# Antibody Fv variants against a phage associated protein

The target was a phage associated protein from Pseudomonadota.

Target sequence: MQVLLGEDFKRALKNYPKEDRRKIAEFIAHVQQNGLSGLPGRNKSSDNVPADDPQWLEKVRFAQRHNLWHYHIGIPKYNGGRYGDLTSAYILHYTLCDGFIKIIGFDRHPPFILPDIPK

Starting Fv: VH: QITLKESGPTLVKPTQTLTLTCTFSGFSADDFDVTVSWIRQPPGKALEWLASINFLDGKTNNPSLKSRLTVTKDTSKNQVVLTMTNMDPVDTATYYCARVYNTEEAPGTFAVWGQGTLVTVSS VL: DIQMTQSPSSLSTSVGDRVTITCRASQGISNHLAWYQQKPGKAPKLLIYAASKLQSGVASRFSGSGSGTDFTFTISSLQPEDVATYFCQQHYNTGTTFGQGTKLEIK

Predicted structure:
Amino acid sequence: MQVLLGEDFKRALKNYPKEDRRKIAEFIAHVQQNGLSGLPGRNKSSDNVPADDPQWLEKVRFAQRHNLWHYHIGIPKYNGGRYGDLTSAYILHYTLCDGFIKIIGFDRHPPFILPDIPK
Amino acid sequence: QITLKESGPTLVKPTQTLTLTCTFSGFSADDFDVTVSWIRQPPGKALEWLASINFLDGKTNNPSLKSRLTVTKDTSKNQVVLTMTNMDPVDTATYYCARVYNTEEAPGTFAVWGQGTLVTVSS
Amino acid sequence: DIQMTQSPSSLSTSVGDRVTITCRASQGISNHLAWYQQKPGKAPKLLIYAASKLQSGVASRFSGSGSGTDFTFTISSLQPEDVATYFCQQHYNTGTTFGQGTKLEIK
Repeated sequence: MQVLLGEDFKRALKNYPKEDRRKIAEFIAHVQQNGLSGLPGRNKSSDNVPADDPQWLEKVRFAQRHNLWHYHIGIPKYNGGRYGDLTSAYILHYTLCDGFIKIIGFDRHPPFILPDIPK
Repeated sequence: QITLKESGPTLVKPTQTLTLTCTFSGFSADDFDVTVSWIRQPPGKALEWLASINFLDGKTNNPSLKSRLTVTKDTSKNQVVLTMTNMDPVDTATYYCARVYNTEEAPGTFAVWGQGTLVTVSS
Repeated sequence: DIQMTQSPSSLSTSVGDRVTITCRASQGISNHLAWYQQKPGKAPKLLIYAASKLQSGVASRFSGSGSGTDFTFTISSLQPEDVATYFCQQHYNTGTTFGQGTKLEIK
């Protein structure tokens, strides 16, 4: 599966700690080699909005319109769970497309905040 | 102007390890979106993708050759290095490095190539 | 692994003739197909990407079409400088694969 980086995300990468960049590189290589199968972290559509979110419908529609997903990248570390559903404090936001993904953000999770979609 | 150039031995013996270097100019190896791939072409045969390394040191390999291939990057020299173990006469080919074109329209295409280097595997 | 089957393996035709080369993928690859030209002793040159989009600086006599599994490359009017081997690449996934090539010669 091909992997693209959004322009804003690429620029932000320069400011991330070296260890965080290494983990992001491992994710990119995994997806390039294996697709989205066999990932250690939780990987879900971002239309899975918490039921008590006051903007629930707006966020669901936005995530569905953009095929928005998020992945628990193990930053700073995995906090528990089983392989394929491990969680971490930080996630990557990406859009899922035919034959590729586009990584567009890196944020804390929680809170459940959707990224802007870059041009 | 972006350029790539392959360097290394032109003759290796069976069982030896091949080491090839790709040197670029016109951009830095630390620049975002730099992905370099190694591709080979046996005489009169199809191109075969070998391995790639991205600007974050993320690596991918052709599954059929994975155990034999190592790709590394030297950012200070703008170089990518391919190592291929246990060379055999069937590995005789022209070896290219190429920059991956990484856009939504053309992900994984090779827009800029080195000139190639012929590696002959013979006793 | 996505196999690319290219035909014909060779073609000999006259200057000014229309040339057609085909590529078939072993599975659907959307429009993620590229065409390359390779002259003897030279590196490949990207001509067409996304099945039909012309790379910058490439002559307009070159074109491509197709989607899914069946793809066509066309030279509308063969020129002497077009003597080369032409091949396709699926760029649908990172495990990219190439057609075996079509050697084009002038009679």

Every structure and outcome below reflects a computed view of the interface, and none was measured in a lab.

## The heavy-chain loops and light-chain CDR-L1

The first design combined heavy-chain L56→Y, K59→V and G108→N (numbered sequentially along each chain), and predicted affinity was about the same. Tyrosine traded the leucine's contact with target A25 for K18, R21 and R22, while neighboring heavy-chain F55 left target L5 and picked up A25 and I28. The other two positions stayed peripheral. Gains and losses may have cancelled, and the starting Fv remained the parent.

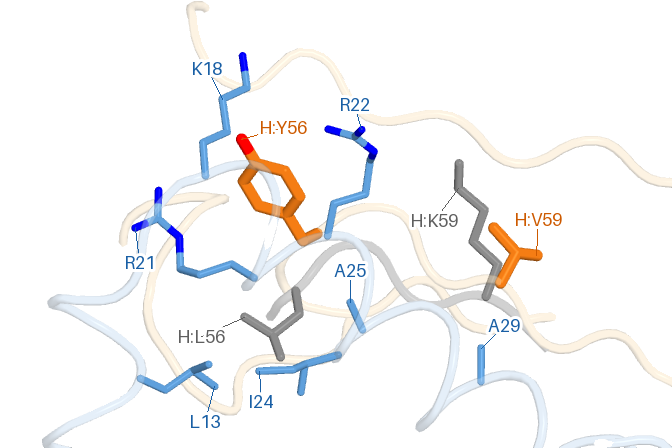
Heavy-chain L56→Y and K59→V near target K18, R21, R22, A25 and A29, with old side chains gray, new ones orange and target residues blue. These views use one predicted model apiece and draw its polar contacts as dashes; the text goes by what most predictions agree on, which may be fewer bonds.

Heavy-chain N102→Y and E104→P, with light-chain S30→E, gave a far poorer predicted binder. In the parent, both CDR-H3 residues lay against target L4, and E104 also met F100 and formed a salt bridge with K102. Proline removes that charge and restricts the backbone, a plausible cost, but the variant could not be placed reliably and no swap could be singled out.

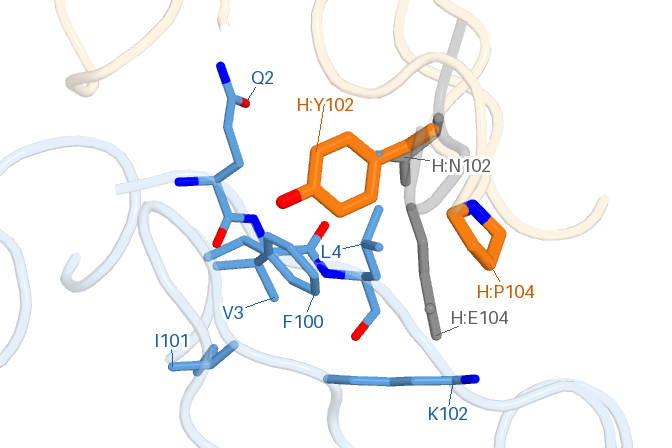
Heavy-chain N102→Y and E104→P overlaid on the parent's pose, beside target L4, F100 and K102.

Heavy-chain N61→R left the modelled interaction essentially unchanged. Both residues hydrogen-bonded to target Q33 through their backbone, which probably explains why the side chain mattered little. The parent kept its asparagine.

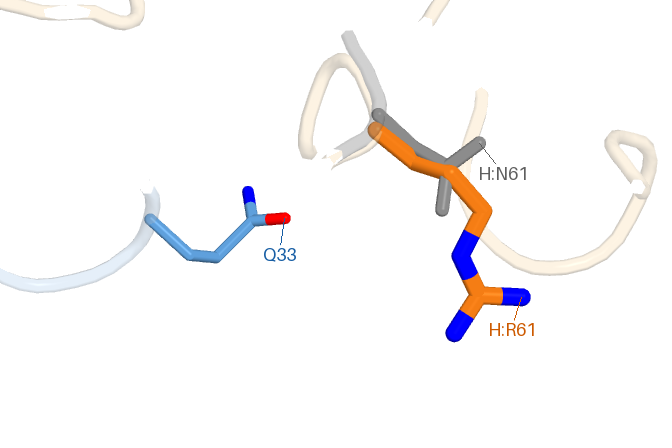
Heavy-chain N61→R beside target Q33.

Pairing heavy-chain D33→P with T103→M was computed to be strongly unfavorable. D33 in CDR-H1 had formed a salt bridge with target K10, whereas T103 only grazed target L4. Losing the charge pair or distorting the loop could account for this, although the variant had no dependable pose to check.

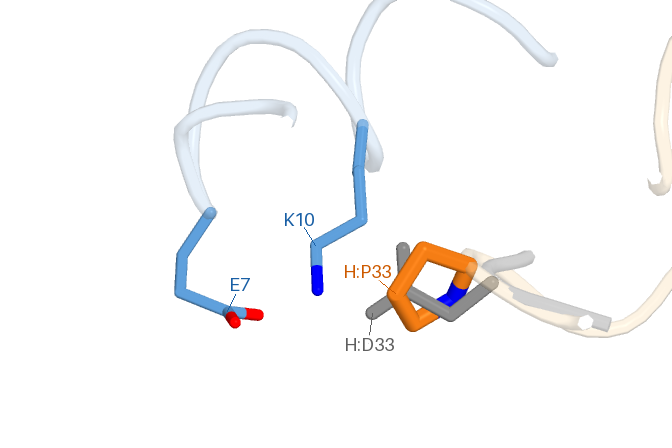
Heavy-chain D33→P superimposed on the parent's pose, near target E7 and K10.

## The target's helix and strand faces

With heavy-chain G58→A, predicted affinity was higher. Glycine in this CDR-H2 position had hardly reached the target helix, but alanine's methyl group settled against A25, I28 and A29. It likely filled a small hydrophobic gap, and this design became the parent.

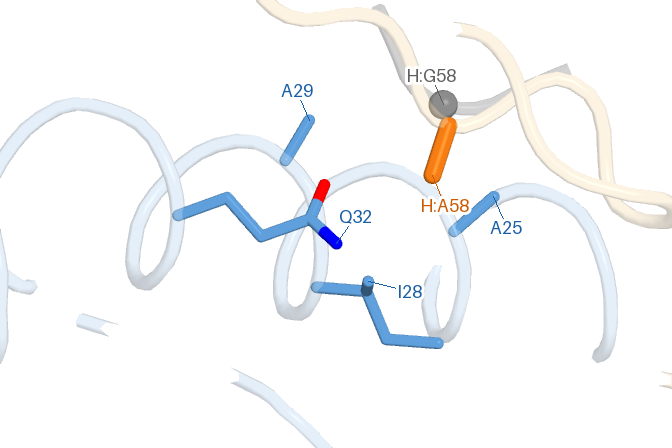
Heavy-chain G58→A facing target A25, I28, A29 and Q32.

Heavy-chain P107→L plus light-chain N93→T came out far ahead in the prediction. Proline in CDR-H3 had touched only target Q2, while leucine also covered L4 and F100, nonpolar strand residues well suited to an aliphatic partner. Light-chain position 93 kept its backbone hydrogen bond to target Q2. The contacts pointed toward the leucine, but the swaps were not tested separately. Both were carried forward.

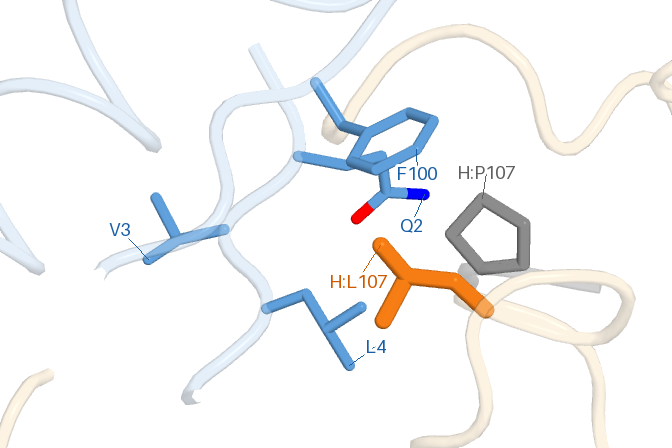
Heavy-chain P107→L with target Q2, V3, L4 and F100.

The modelled interaction got much weaker with heavy-chain A58→M. Methionine still touched target A25 and A29, but met the charged E26 in place of the hydrophobic I28. The space that accepted a methyl group was apparently too shallow for a long side chain.

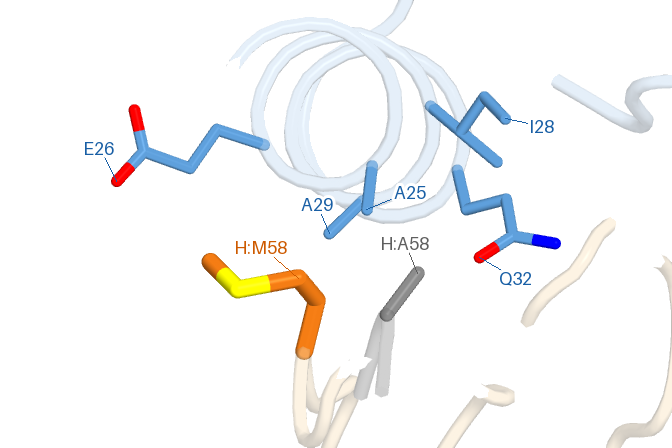
Heavy-chain A58→M against target A25, E26, I28 and A29.

A design carrying heavy-chain A58→V and L107→N fell far behind in the prediction. Valine retained alanine's helix partners, yet heavy-chain L56 lost target R21 and A25, and heavy-chain N61 lost its bond to Q33, as though the branched residue had displaced CDR-H2. Meanwhile, the polar asparagine no longer reached target F100. Either swap could have been costly, and neither was kept.

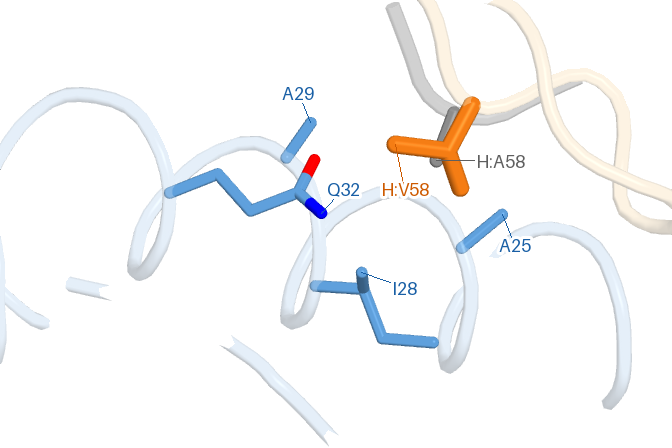
Heavy-chain A58→V next to target A25, I28, A29 and Q32.

## Around target K10 and F100

Together, heavy-chain F32→D and A111→Y and light-chain G95→N made a better predicted binder. The phenylalanine had rested on target K14, but none of the new residues held a lasting contact with the target. Elsewhere, heavy-chain L107 gained target V3. An indirect effect on loop shape was possible, though the contacts did not really explain the result. All three swaps entered the parent.

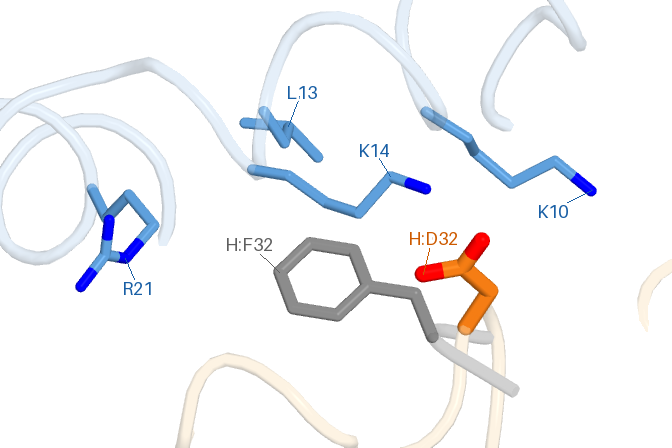
Heavy-chain F32→D near target K10, L13, K14 and R21.

Predicted affinity was much lower for heavy-chain D33→F with light-chain H32→E and T93→Y. Phenylalanine lay along target K10 and K14 but could not replace the salt bridge to K10. The light-chain swaps gave up packing against target F100 and the backbone bond to Q2, respectively, and heavy-chain E104 lost its salt bridge to K102. A new hydrogen bond from light-chain S30 to target D98 evidently did not compensate.

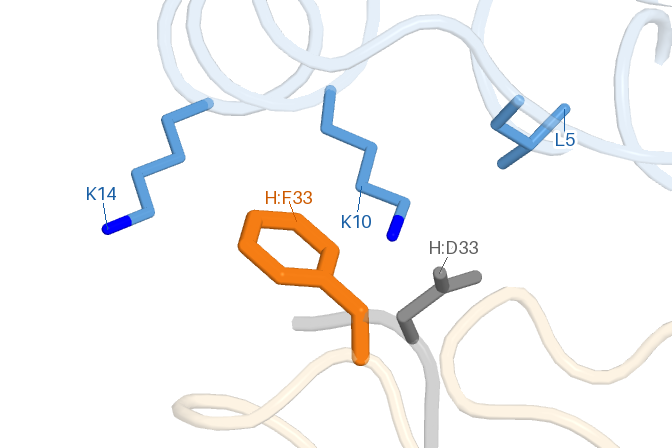
Heavy-chain D33→F alongside target L5, K10 and K14.

Heavy-chain D33→E, N61→D and L107→F were computed to be unfavorable as a set. The first two preserved the salt bridge to target K10 and the backbone bond to Q33. Phenylalanine kept target Q2, L4 and F100 but missed V3, and light-chain H32 moved from target F100 to a hydrogen bond with the D98 backbone. The rigid ring may have fitted less neatly than leucine. The parent stayed as it was.

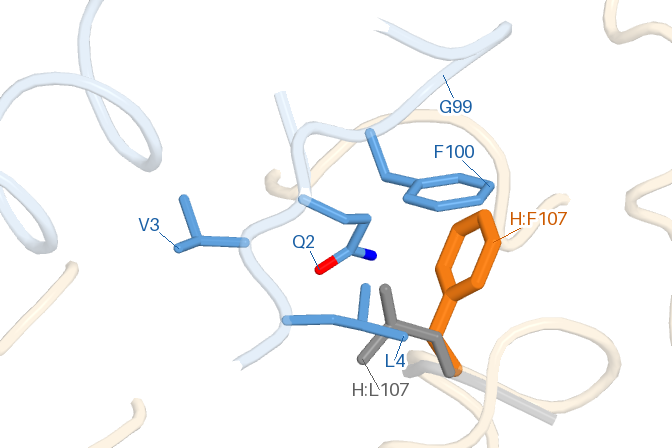
Heavy-chain L107→F among target Q2, V3, L4, G99 and F100.

## CDR-H2 and the target's N-terminal strand

Combining heavy-chain F55→D and A58→M with light-chain T94→S made the modelled interaction far weaker. Aspartate formed a salt bridge with target K10, but at the price of phenylalanine's hydrophobic packing against L5 and L13. Serine kept the hydrogen bond to the target M1 backbone and lost the one to Q32. Since the methionine swap had already been strongly unfavorable alone, the cost of the other two remained uncertain.

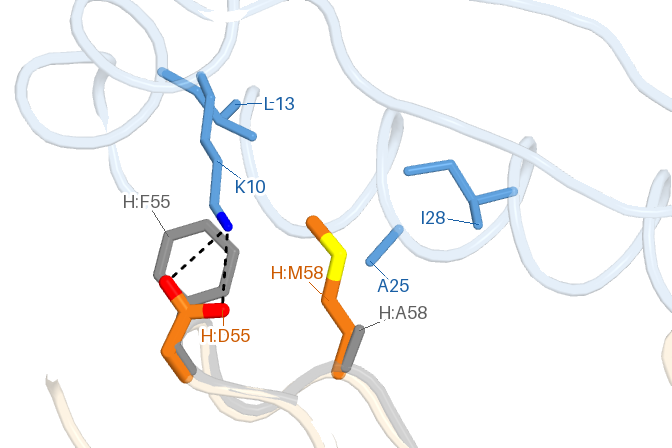
Heavy-chain F55→D and A58→M near target K10, L13, A25 and I28, with the parent overlaid on the new pose.

Heavy-chain L56→Q and G108→S, joined by light-chain S30→A, produced a much poorer predicted binder. Glutamine stayed against target R21 but exchanged L13 for A25. The new serine hydrogen-bonded to target Q2, and light-chain position 30 still only brushed D98. Reduced hydrophobic contact or lost glycine flexibility may have outweighed the added bond, although both heavy-chain positions had accepted other residues in the first design.

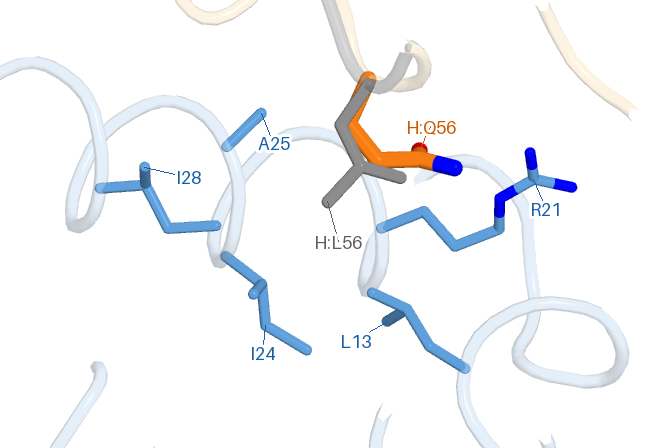
Heavy-chain L56→Q with target L13, R21, I24, A25 and I28.

The design with heavy-chain L107→I and Y111→D and light-chain T96→P came out far behind in the prediction. Isoleucine, which branches closer to the backbone than leucine, held target Q2 and L4 but lost V3 and F100. The other swapped positions had no persistent target contact before or after, yet could have altered loop shape. Light-chain H32 also left target F100, and the hydrogen bonds from light-chain T94 to M1 and heavy-chain N61 to Q33 disappeared.

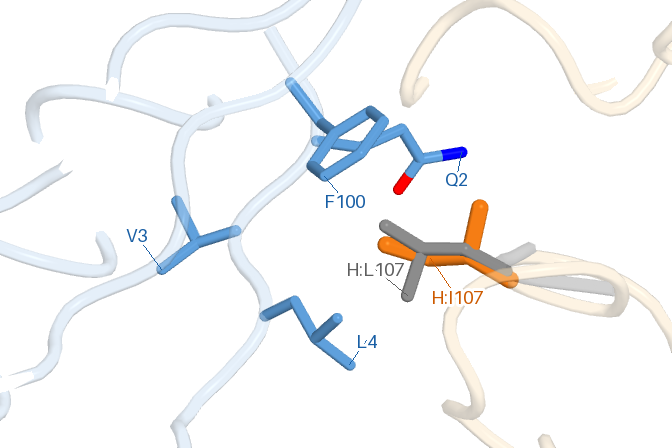
Heavy-chain L107→I beside target Q2, V3, L4 and F100.

## The interface as a whole

The best design carried heavy-chain F32→D, G58→A, P107→L and A111→Y, with light-chain N93→T and G95→N. Its predicted affinity was far higher than that of the starting Fv.

Its sequence: VH: QITLKESGPTLVKPTQTLTLTCTFSGFSADDDDVTVSWIRQPPGKALEWLASINFLDAKTNNPSLKSRLTVTKDTSKNQVVLTMTNMDPVDTATYYCARVYNTEEALGTFYVWGQGTLVTVSS VL: DIQMTQSPSSLSTSVGDRVTITCRASQGISNHLAWYQQKPGKAPKLLIYAASKLQSGVASRFSGSGSGTDFTFTISSLQPEDVATYFCQQHYTTNTTFGQGTKLEIK

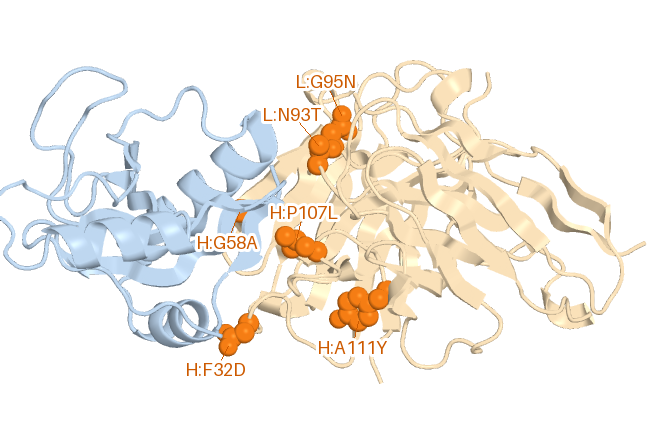
The whole complex, with the target pale blue, the Fv pale orange and side chains that differ from the start as orange spheres.

The predictions favored closely fitted nonpolar side chains on two target surfaces. On the strands, heavy-chain L107 spanned Q2, V3, L4 and F100, and designs with asparagine, phenylalanine or isoleucine there fell behind, always alongside other swaps. On the helix, heavy-chain position 58 did best as alanine, which beat glycine and methionine in single swaps. Nearby, heavy-chain F55 and L56 covered target L5, L13 and R21.

Around this packing, the favored designs kept acidic heavy-chain D33 and E104 opposite target K10 and K102. Light-chain H32 and Y92 set their rings against target F100 and D98, and the hydroxyl of light-chain T94 bonded to the target backbone. Light-chain H91 and T93 and heavy-chain N61 used their own backbones to hold target Q2 and Q33.

The predictions argued most clearly against bulk at heavy-chain 58. More tentatively, they disfavored removing either salt bridge, introducing prolines into these loops, or trading hydrophobic packing for an extra polar contact.